Student: An aspartate on one of the target's helices stands out, because both antibody chains reach for it. The target is a DUF86 domain-containing protein from Bacillota: MYGRCDDINNLNIDLLQQKSTDIIYARKLLNKYAKIPIRAFLADETVISAANYQLIVAIEAAQNICNHLAARVAKKAPTSYSDCYLILRDEGIISDELGSSLAKMAKFRNLLVHKYGNIDNAIVYNIISSGQLDYFNLFLEAVKKLVEE
The starting antibody Fv is: VH: DVQLQESGPSLVKPSQTLSLTCSVTGDSVTRGRWSWIRKFPGNRLEYMGYVDFKGRTFYNPSLKSRISITRDTSKNQYYLDLNSVTTEDTATYYCANLNKNYWGQGTLVTVSA VL: DIVLTQSPATLSVTPGNSVSLSCRASQSIKELLHWYQQKSHESPRLLIKFATTLQSGIPSRFSGSGSGTDFTLSINSVETEDFGMYFCQQHKTENWTFGGGTKLEIK

Here is the predicted structure of the unmutated complex.
Amino acid sequence: MYGRCDDINNLNIDLLQQKSTDIIYARKLLNKYAKIPIRAFLADETVISAANYQLIVAIEAAQNICNHLAARVAKKAPTSYSDCYLILRDEGIISDELGSSLAKMAKFRNLLVHKYGNIDNAIVYNIISSGQLDYFNLFLEAVKKLVEE
Amino acid sequence: DVQLQESGPSLVKPSQTLSLTCSVTGDSVTRGRWSWIRKFPGNRLEYMGYVDFKGRTFYNPSLKSRISITRDTSKNQYYLDLNSVTTEDTATYYCANLNKNYWGQGTLVTVSA
Amino acid sequence: DIVLTQSPATLSVTPGNSVSLSCRASQSIKELLHWYQQKSHESPRLLIKFATTLQSGIPSRFSGSGSGTDFTLSINSVETEDFGMYFCQQHKTENWTFGGGTKLEIK
């Protein structure tokens, strides 16, 4: 079955809304943790664990949205988490900068999950405190525009 | 295999509209961003703009009042219209999809009285 | 608008020697810069994407470096088929601006 114009509009709105809400909640908590001074953050294993978990939640929710758009709009199956965002960029759904940034975040997810080599928590703090979480907001804006069109 | 092929007149008179067609095979103009680029004598490249999978457009501000990029999804083609041309619009015109690295072979358009 | 300034405008080289071509952006474009080669009567050929990633099928004597505002394309041991025009292009904004180009010619 090849795609038709109505296939572009056959999006699972409930999925998109649920995962968007997950991202928004995760960002809210991560922003709270980013207000903690870095020395206090690095000294608190409970906060570190919470930040790592919420970052994974945001990354996984964005990934679920990406996989859905890749399937329904791009008609392609990603070969990796990061490839999904490059598919969306190639199809014009997201900008080159946004695609590159989200693909990097997807690769970082593997470090968070597997903890190989004991992840440097200063890197996690930099991600949550340096404005890089704004790429999730830009992604949600791109999804909103796609849905409203 | 994906192929992009430019077609249209090779000679256009000043003040007229330059109109080109890009015929796409192997991929669909309903997906991606489809661009026009031109190369001037002297080897300078200028990005002109695109039409995307939703039919939205971006135009280089230097051309915005004169340029239109449209598409026909039933023919799998997209088009360049450049109004009010002058001899400074003499160039080789390429259709391209830069994200996917597709390029047409280019067509020389000369603007001359 | 982002301006990309390439230097030098023309570079004369004896085959076998190595060269470096410069592209400077008027503001930070991170790594969102691509390098193209264009030979006479041909369409542009993508060499390097995202500043440093060699495009599939491009010889390893080509490499890219830099980020932010300063970018370099290097050709190790130039071959006769390498002569032609080289362009950088930014993808940070939707106006996918090209640099003015560097002509690589035989010395």

Tutor: That is Asp96, which meets H:Arg33, H:Asn99, L:Leu32 and L:His91. H: and L: mark the heavy and light chains, target residues have no prefix, and numbering is sequential along each chain. Every structure here is modeled, so each effect on binding is a prediction, not a measurement.

Student: What does H:G32F do in CDR-H1?

Tutor: Computed binding goes down sharply. The glycine's backbone hydrogen-bonds to Glu91, while the mutant has no reliable pose. Such a close approach probably leaves no room for a ring.

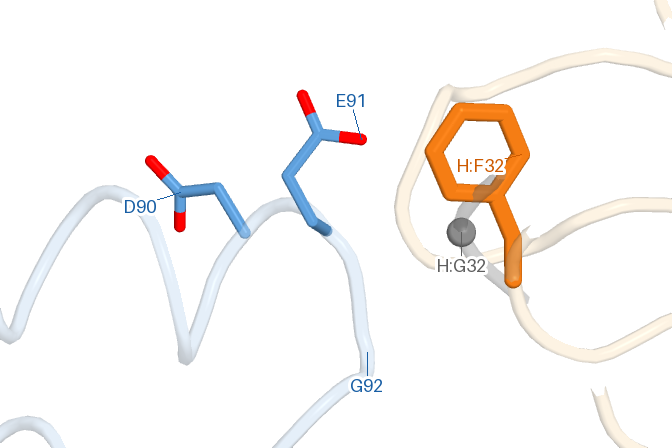
H:G32F near Asp90, Glu91 and Gly92, with the old side chain gray, the new one orange and target residues blue. Each close-up shows one of several predicted models, with close polar atoms joined by dashes; some don't hold up in repeat predictions, and the text doesn't count them.

Student: And H:R33Y, next door?

Tutor: Predicted affinity decreases greatly. Arginine forms a salt bridge with Asp96, hydrogen-bonds to the Arg89 backbone and rests against Gly92. The mutant cannot be placed with confidence, perhaps because tyrosine lacks that charge and flexible reach.

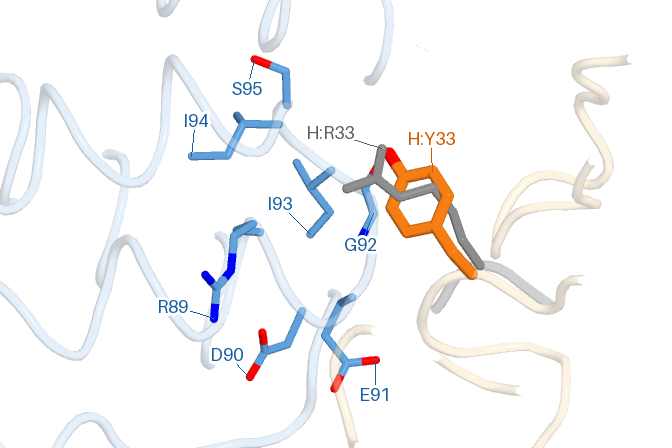
H:R33Y, laid onto the earlier design's pose, beside the target stretch from Arg89 to Ser95.

Student: What about reversing a charge with H:R31E?

Tutor: Computed binding goes far down. Arginine lies against Glu91, so a glutamate here would presumably be repelled, though no trustworthy pose emerges to show it.

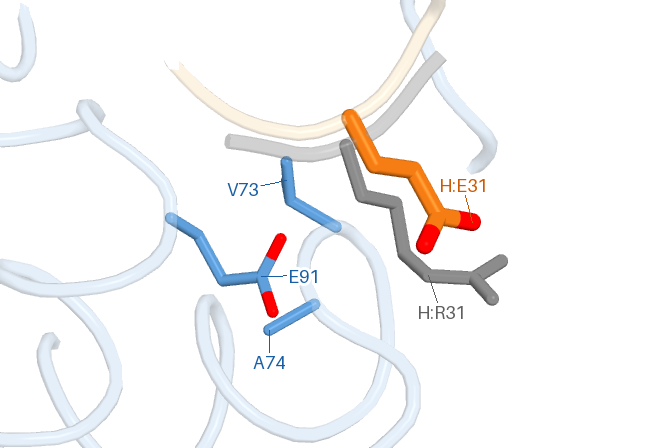
H:R31E with Val73, Ala74 and Glu91.

Student: How do L:T53E and L:H91R fare together?

Tutor: Predicted affinity is about the same, so neither is kept. L:53, in CDR-L2, has no lasting target contact either way. In CDR-L3, arginine trades histidine's hydrogen bond to Asp96 for a salt bridge, while H:Lys100 loses its packing against Asp90. These changes may offset each other.

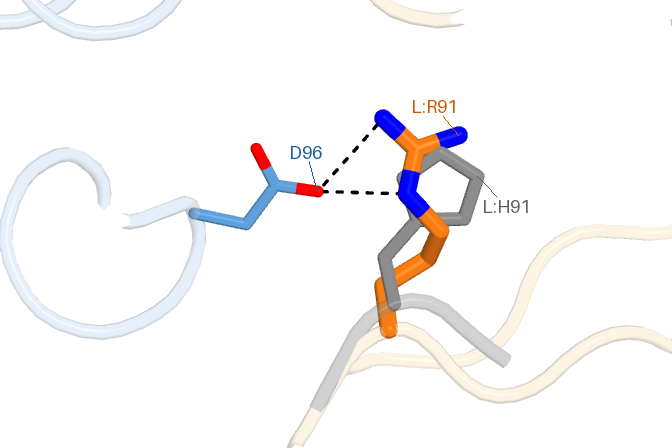
L:H91R beside Asp96.

Student: What happens with L:L32D in CDR-L1?

Tutor: There is a large decrease in predicted affinity. Leucine lies against Asp96 and Glu97, and the mutant finds no dependable pose. A third carboxylate beside those two is probably unwelcome.

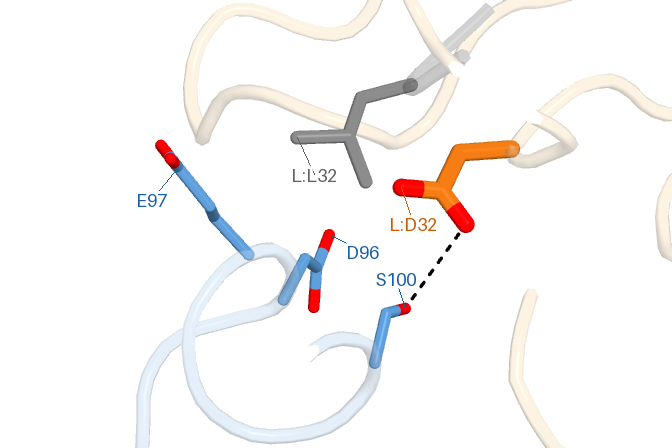
L:L32D with Asp96, Glu97 and Ser100.

Student: And its neighbor, with L:E31Y?

Tutor: Computed binding goes down. Glutamate hydrogen-bonds to Ser100 and forms a salt bridge with Lys104. Tyrosine bonds to both Ser100 and Ser101, but apparently this does not repay the lost charge pair.

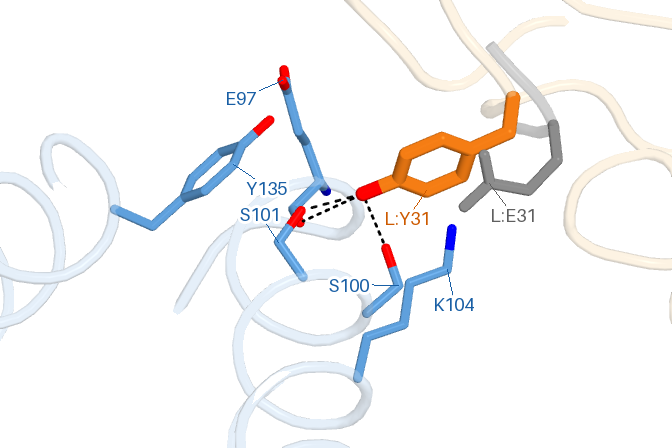
L:E31Y among Glu97, Ser100, Ser101, Lys104 and Tyr135.

Student: In CDR-H2, what does H:F53D do?

Tutor: Predicted affinity decreases steeply. Phenylalanine covers a largely nonpolar patch of Val73, Gly92, Ile93 and Leu146. Aspartate only grazes Glu91 and Gly92, and H:Arg33 loses its packing on Gly92. A small, charged group seems a poor cover for this surface.

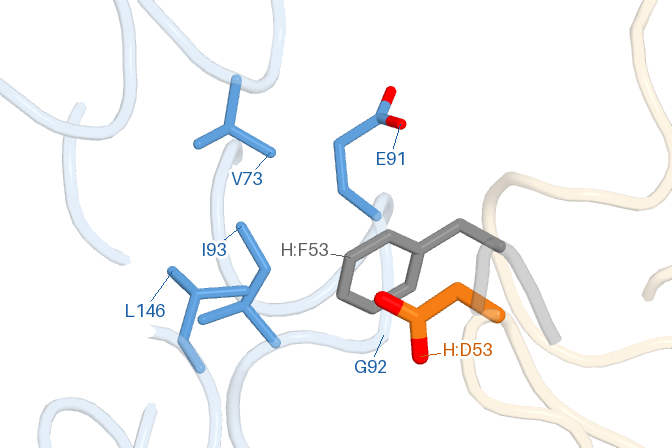
H:F53D with Val73, Glu91, Gly92, Ile93 and Leu146.

Student: Suppose H:K54N is combined with L:H91L?

Tutor: Computed binding goes down for the pair. Asparagine still touches Glu149, but without lysine's complementary charge. Leucine still contacts Asp96 but cannot hydrogen-bond to it, although L:Trp96 now does. Either replacement, or both, could be responsible.

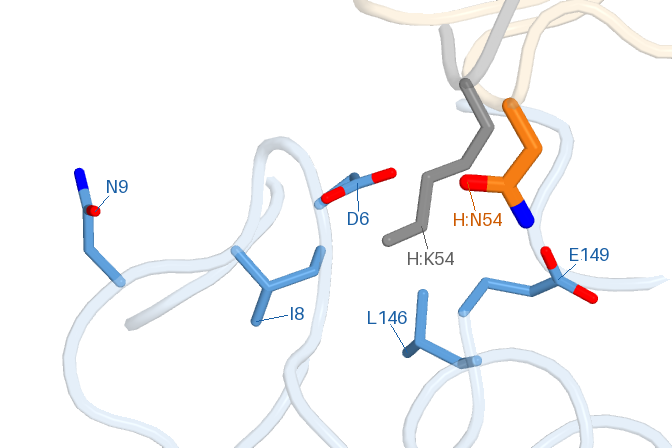
H:K54N with Leu146, Glu149 and the nearby Asp6, Ile8 and Asn9.

Student: What about H:F53Y?

Tutor: Predicted affinity increases, making this the best design so far. The ring stays on Gly92, Ile93 and Leu146, though it leaves Val73, and H:Arg56 now sits near the like-charged Lys145. Keeping an aromatic ring probably preserves the fit, but these contacts do not explain the gain.

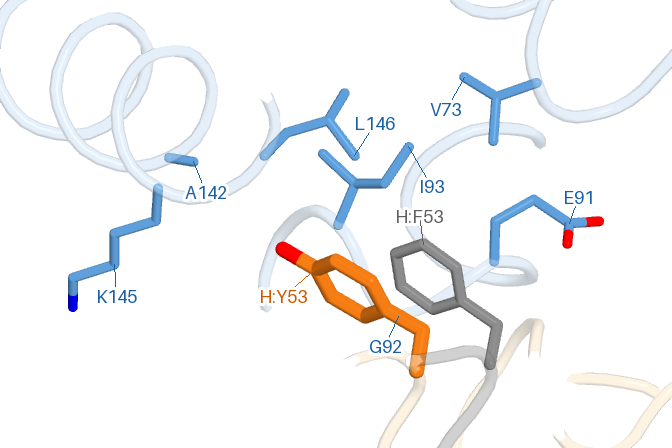
H:F53Y with Val73, Gly92, Ile93, Lys145 and Leu146.

Student: With that tyrosine carried forward, how does L:H34D do?

Tutor: Computed binding goes down. This CDR-L1 histidine only brushes Arg89 and Asp96, and aspartate makes no persistent contact. L:Phe50 also loses its packing on Arg89, and L:Lys49 comes near that same positive residue. The shorter, acidic side chain may be poorly suited to the neighborhood of Asp96.

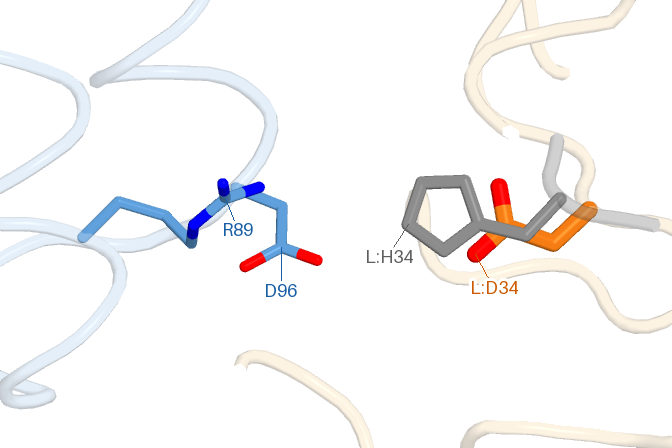
L:H34D with Arg89 and Asp96.

Student: And H:S28W together with H:R56H?

Tutor: Computed binding goes up, and both join the best design so far. Tryptophan just grazes Met1, where serine had no stable contact. Histidine packs against Lys145 in place of the like-charged arginine, and H:Asp52 gains a salt bridge to that lysine. H:Arg31 and H:Arg33 also gain hydrogen bonds to the backbones of Val73 and Gly92, respectively. Relief of repulsion is plausible, but neither replacement can be credited alone.

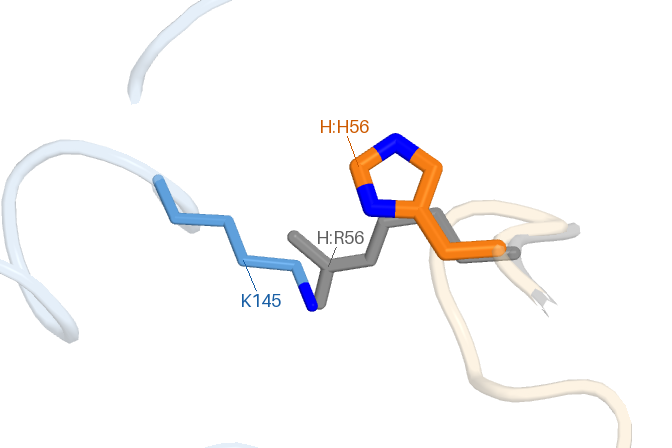
H:R56H beside Lys145.

Student: On that background, what does L:L32F do?

Tutor: Predicted affinity decreases. Phenylalanine keeps the contacts with Asp96 and Glu97 and adds Ser100. However, hydrogen bonds vanish between H:Arg33 and Gly92, H:Asn99 and Arg89, and L:Lys30 and Tyr135. The ring may nudge both chains out of position.

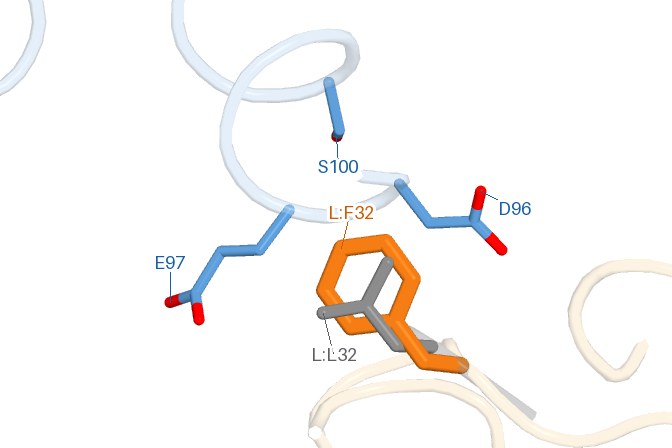
L:L32F with Asp96, Glu97 and Ser100.

Student: How about L:H34Y?

Tutor: This mutant increases predicted affinity and becomes the best design so far. Tyrosine hydrogen-bonds to Asp96, which histidine scarcely reached. H:Arg31 also gains packing on Ala74, and L:Phe50 on Ser100. A longer, neutral donor seems to span a gap that histidine and aspartate leave open.

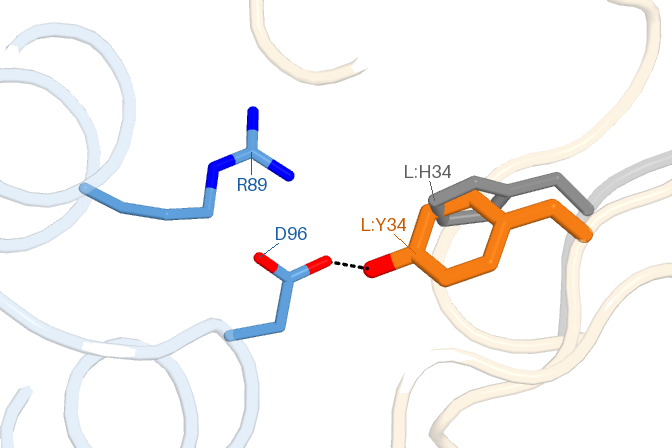
L:H34Y with Arg89 and Asp96.

Student: With L:Tyr34 in place, what does L:H91R do alone?

Tutor: Computed binding is essentially unchanged, so histidine stays. Arginine again makes a salt bridge with Asp96, but it also approaches the positive Arg89, which loses its contacts with H:Asn99 and L:Phe50. Attraction and disruption may roughly cancel.

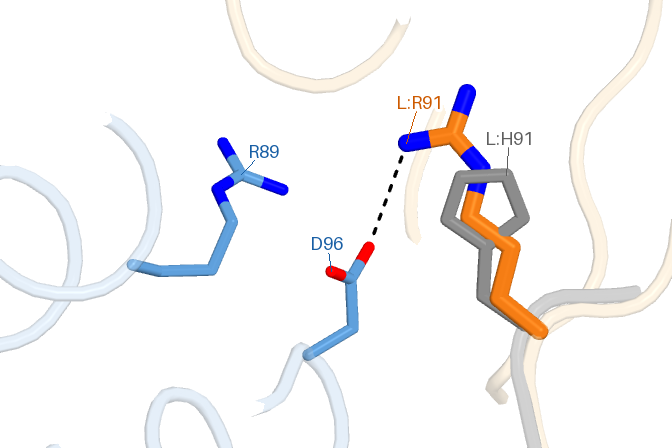
L:H91R with Arg89 and Asp96.

Student: And L:L32H?

Tutor: Predicted affinity decreases by a wide margin. Histidine still lies against Asp96 and Glu97, and L:Tyr34 gains a hydrogen bond to Arg89. But H:Arg31 loses Val73 and Ala74, and L:Lys30 loses Tyr135. Since aspartate and phenylalanine also fare worse here, leucine's shape and nonpolar character both seem to matter.

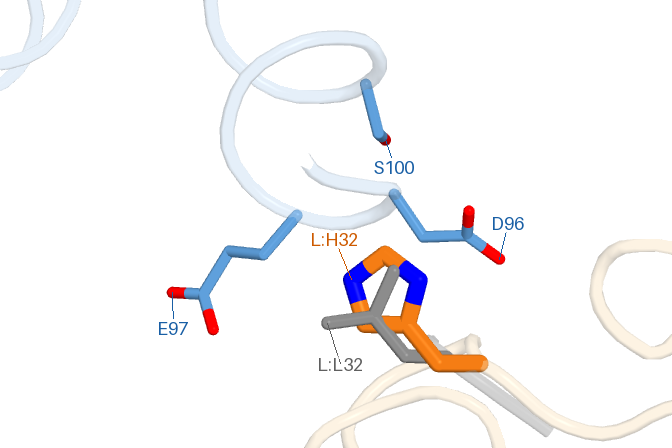
L:L32H with Asp96, Glu97 and Ser100.

Student: Which design comes out best overall?

Tutor: The one carrying H:S28W, H:F53Y, H:R56H and L:H34Y. Its predicted affinity is far above that of the start, and its interface is modeled with confidence. Its sequence is: VH: DVQLQESGPSLVKPSQTLSLTCSVTGDWVTRGRWSWIRKFPGNRLEYMGYVDYKGHTFYNPSLKSRISITRDTSKNQYYLDLNSVTTEDTATYYCANLNKNYWGQGTLVTVSA VL: DIVLTQSPATLSVTPGNSVSLSCRASQSIKELLYWYQQKSHESPRLLIKFATTLQSGIPSRFSGSGSGTDFTLSINSVETEDFGMYFCQQHKTENWTFGGGTKLEIK

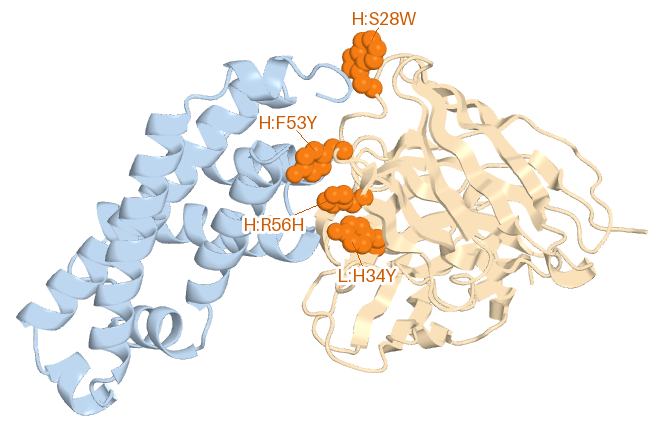
The final complex, with the target pale blue, the binder pale orange and the side chains that differ from the start as orange spheres.

Student: So what does this target want from a binder?

Tutor: The predictions favor hydrogen-bond donors around Asp96, supplied by L:Tyr34, L:His91 and H:Asn99, with leucine at L:32 lying over Asp96 and Glu97. They favor positive partners for the other acids: H:Arg31 and H:Lys100 for Glu91, and L:Lys30 and L:Lys92 for Glu97. The lysines want the reverse, with L:Glu31 facing Lys104 and H:Asp52 facing Lys145.

Along the loop after Glu91, they favor glycine at H:32 for a close approach, arginine at H:33 to bond with the target's backbone, and an aromatic ring at H:53, preferably tyrosine, over Gly92, Ile93 and Leu146. They disfavor acids at H:31, H:53, L:32 and L:34, rings at H:32, H:33, L:31 and L:32, and possibly positive charge beside Lys145.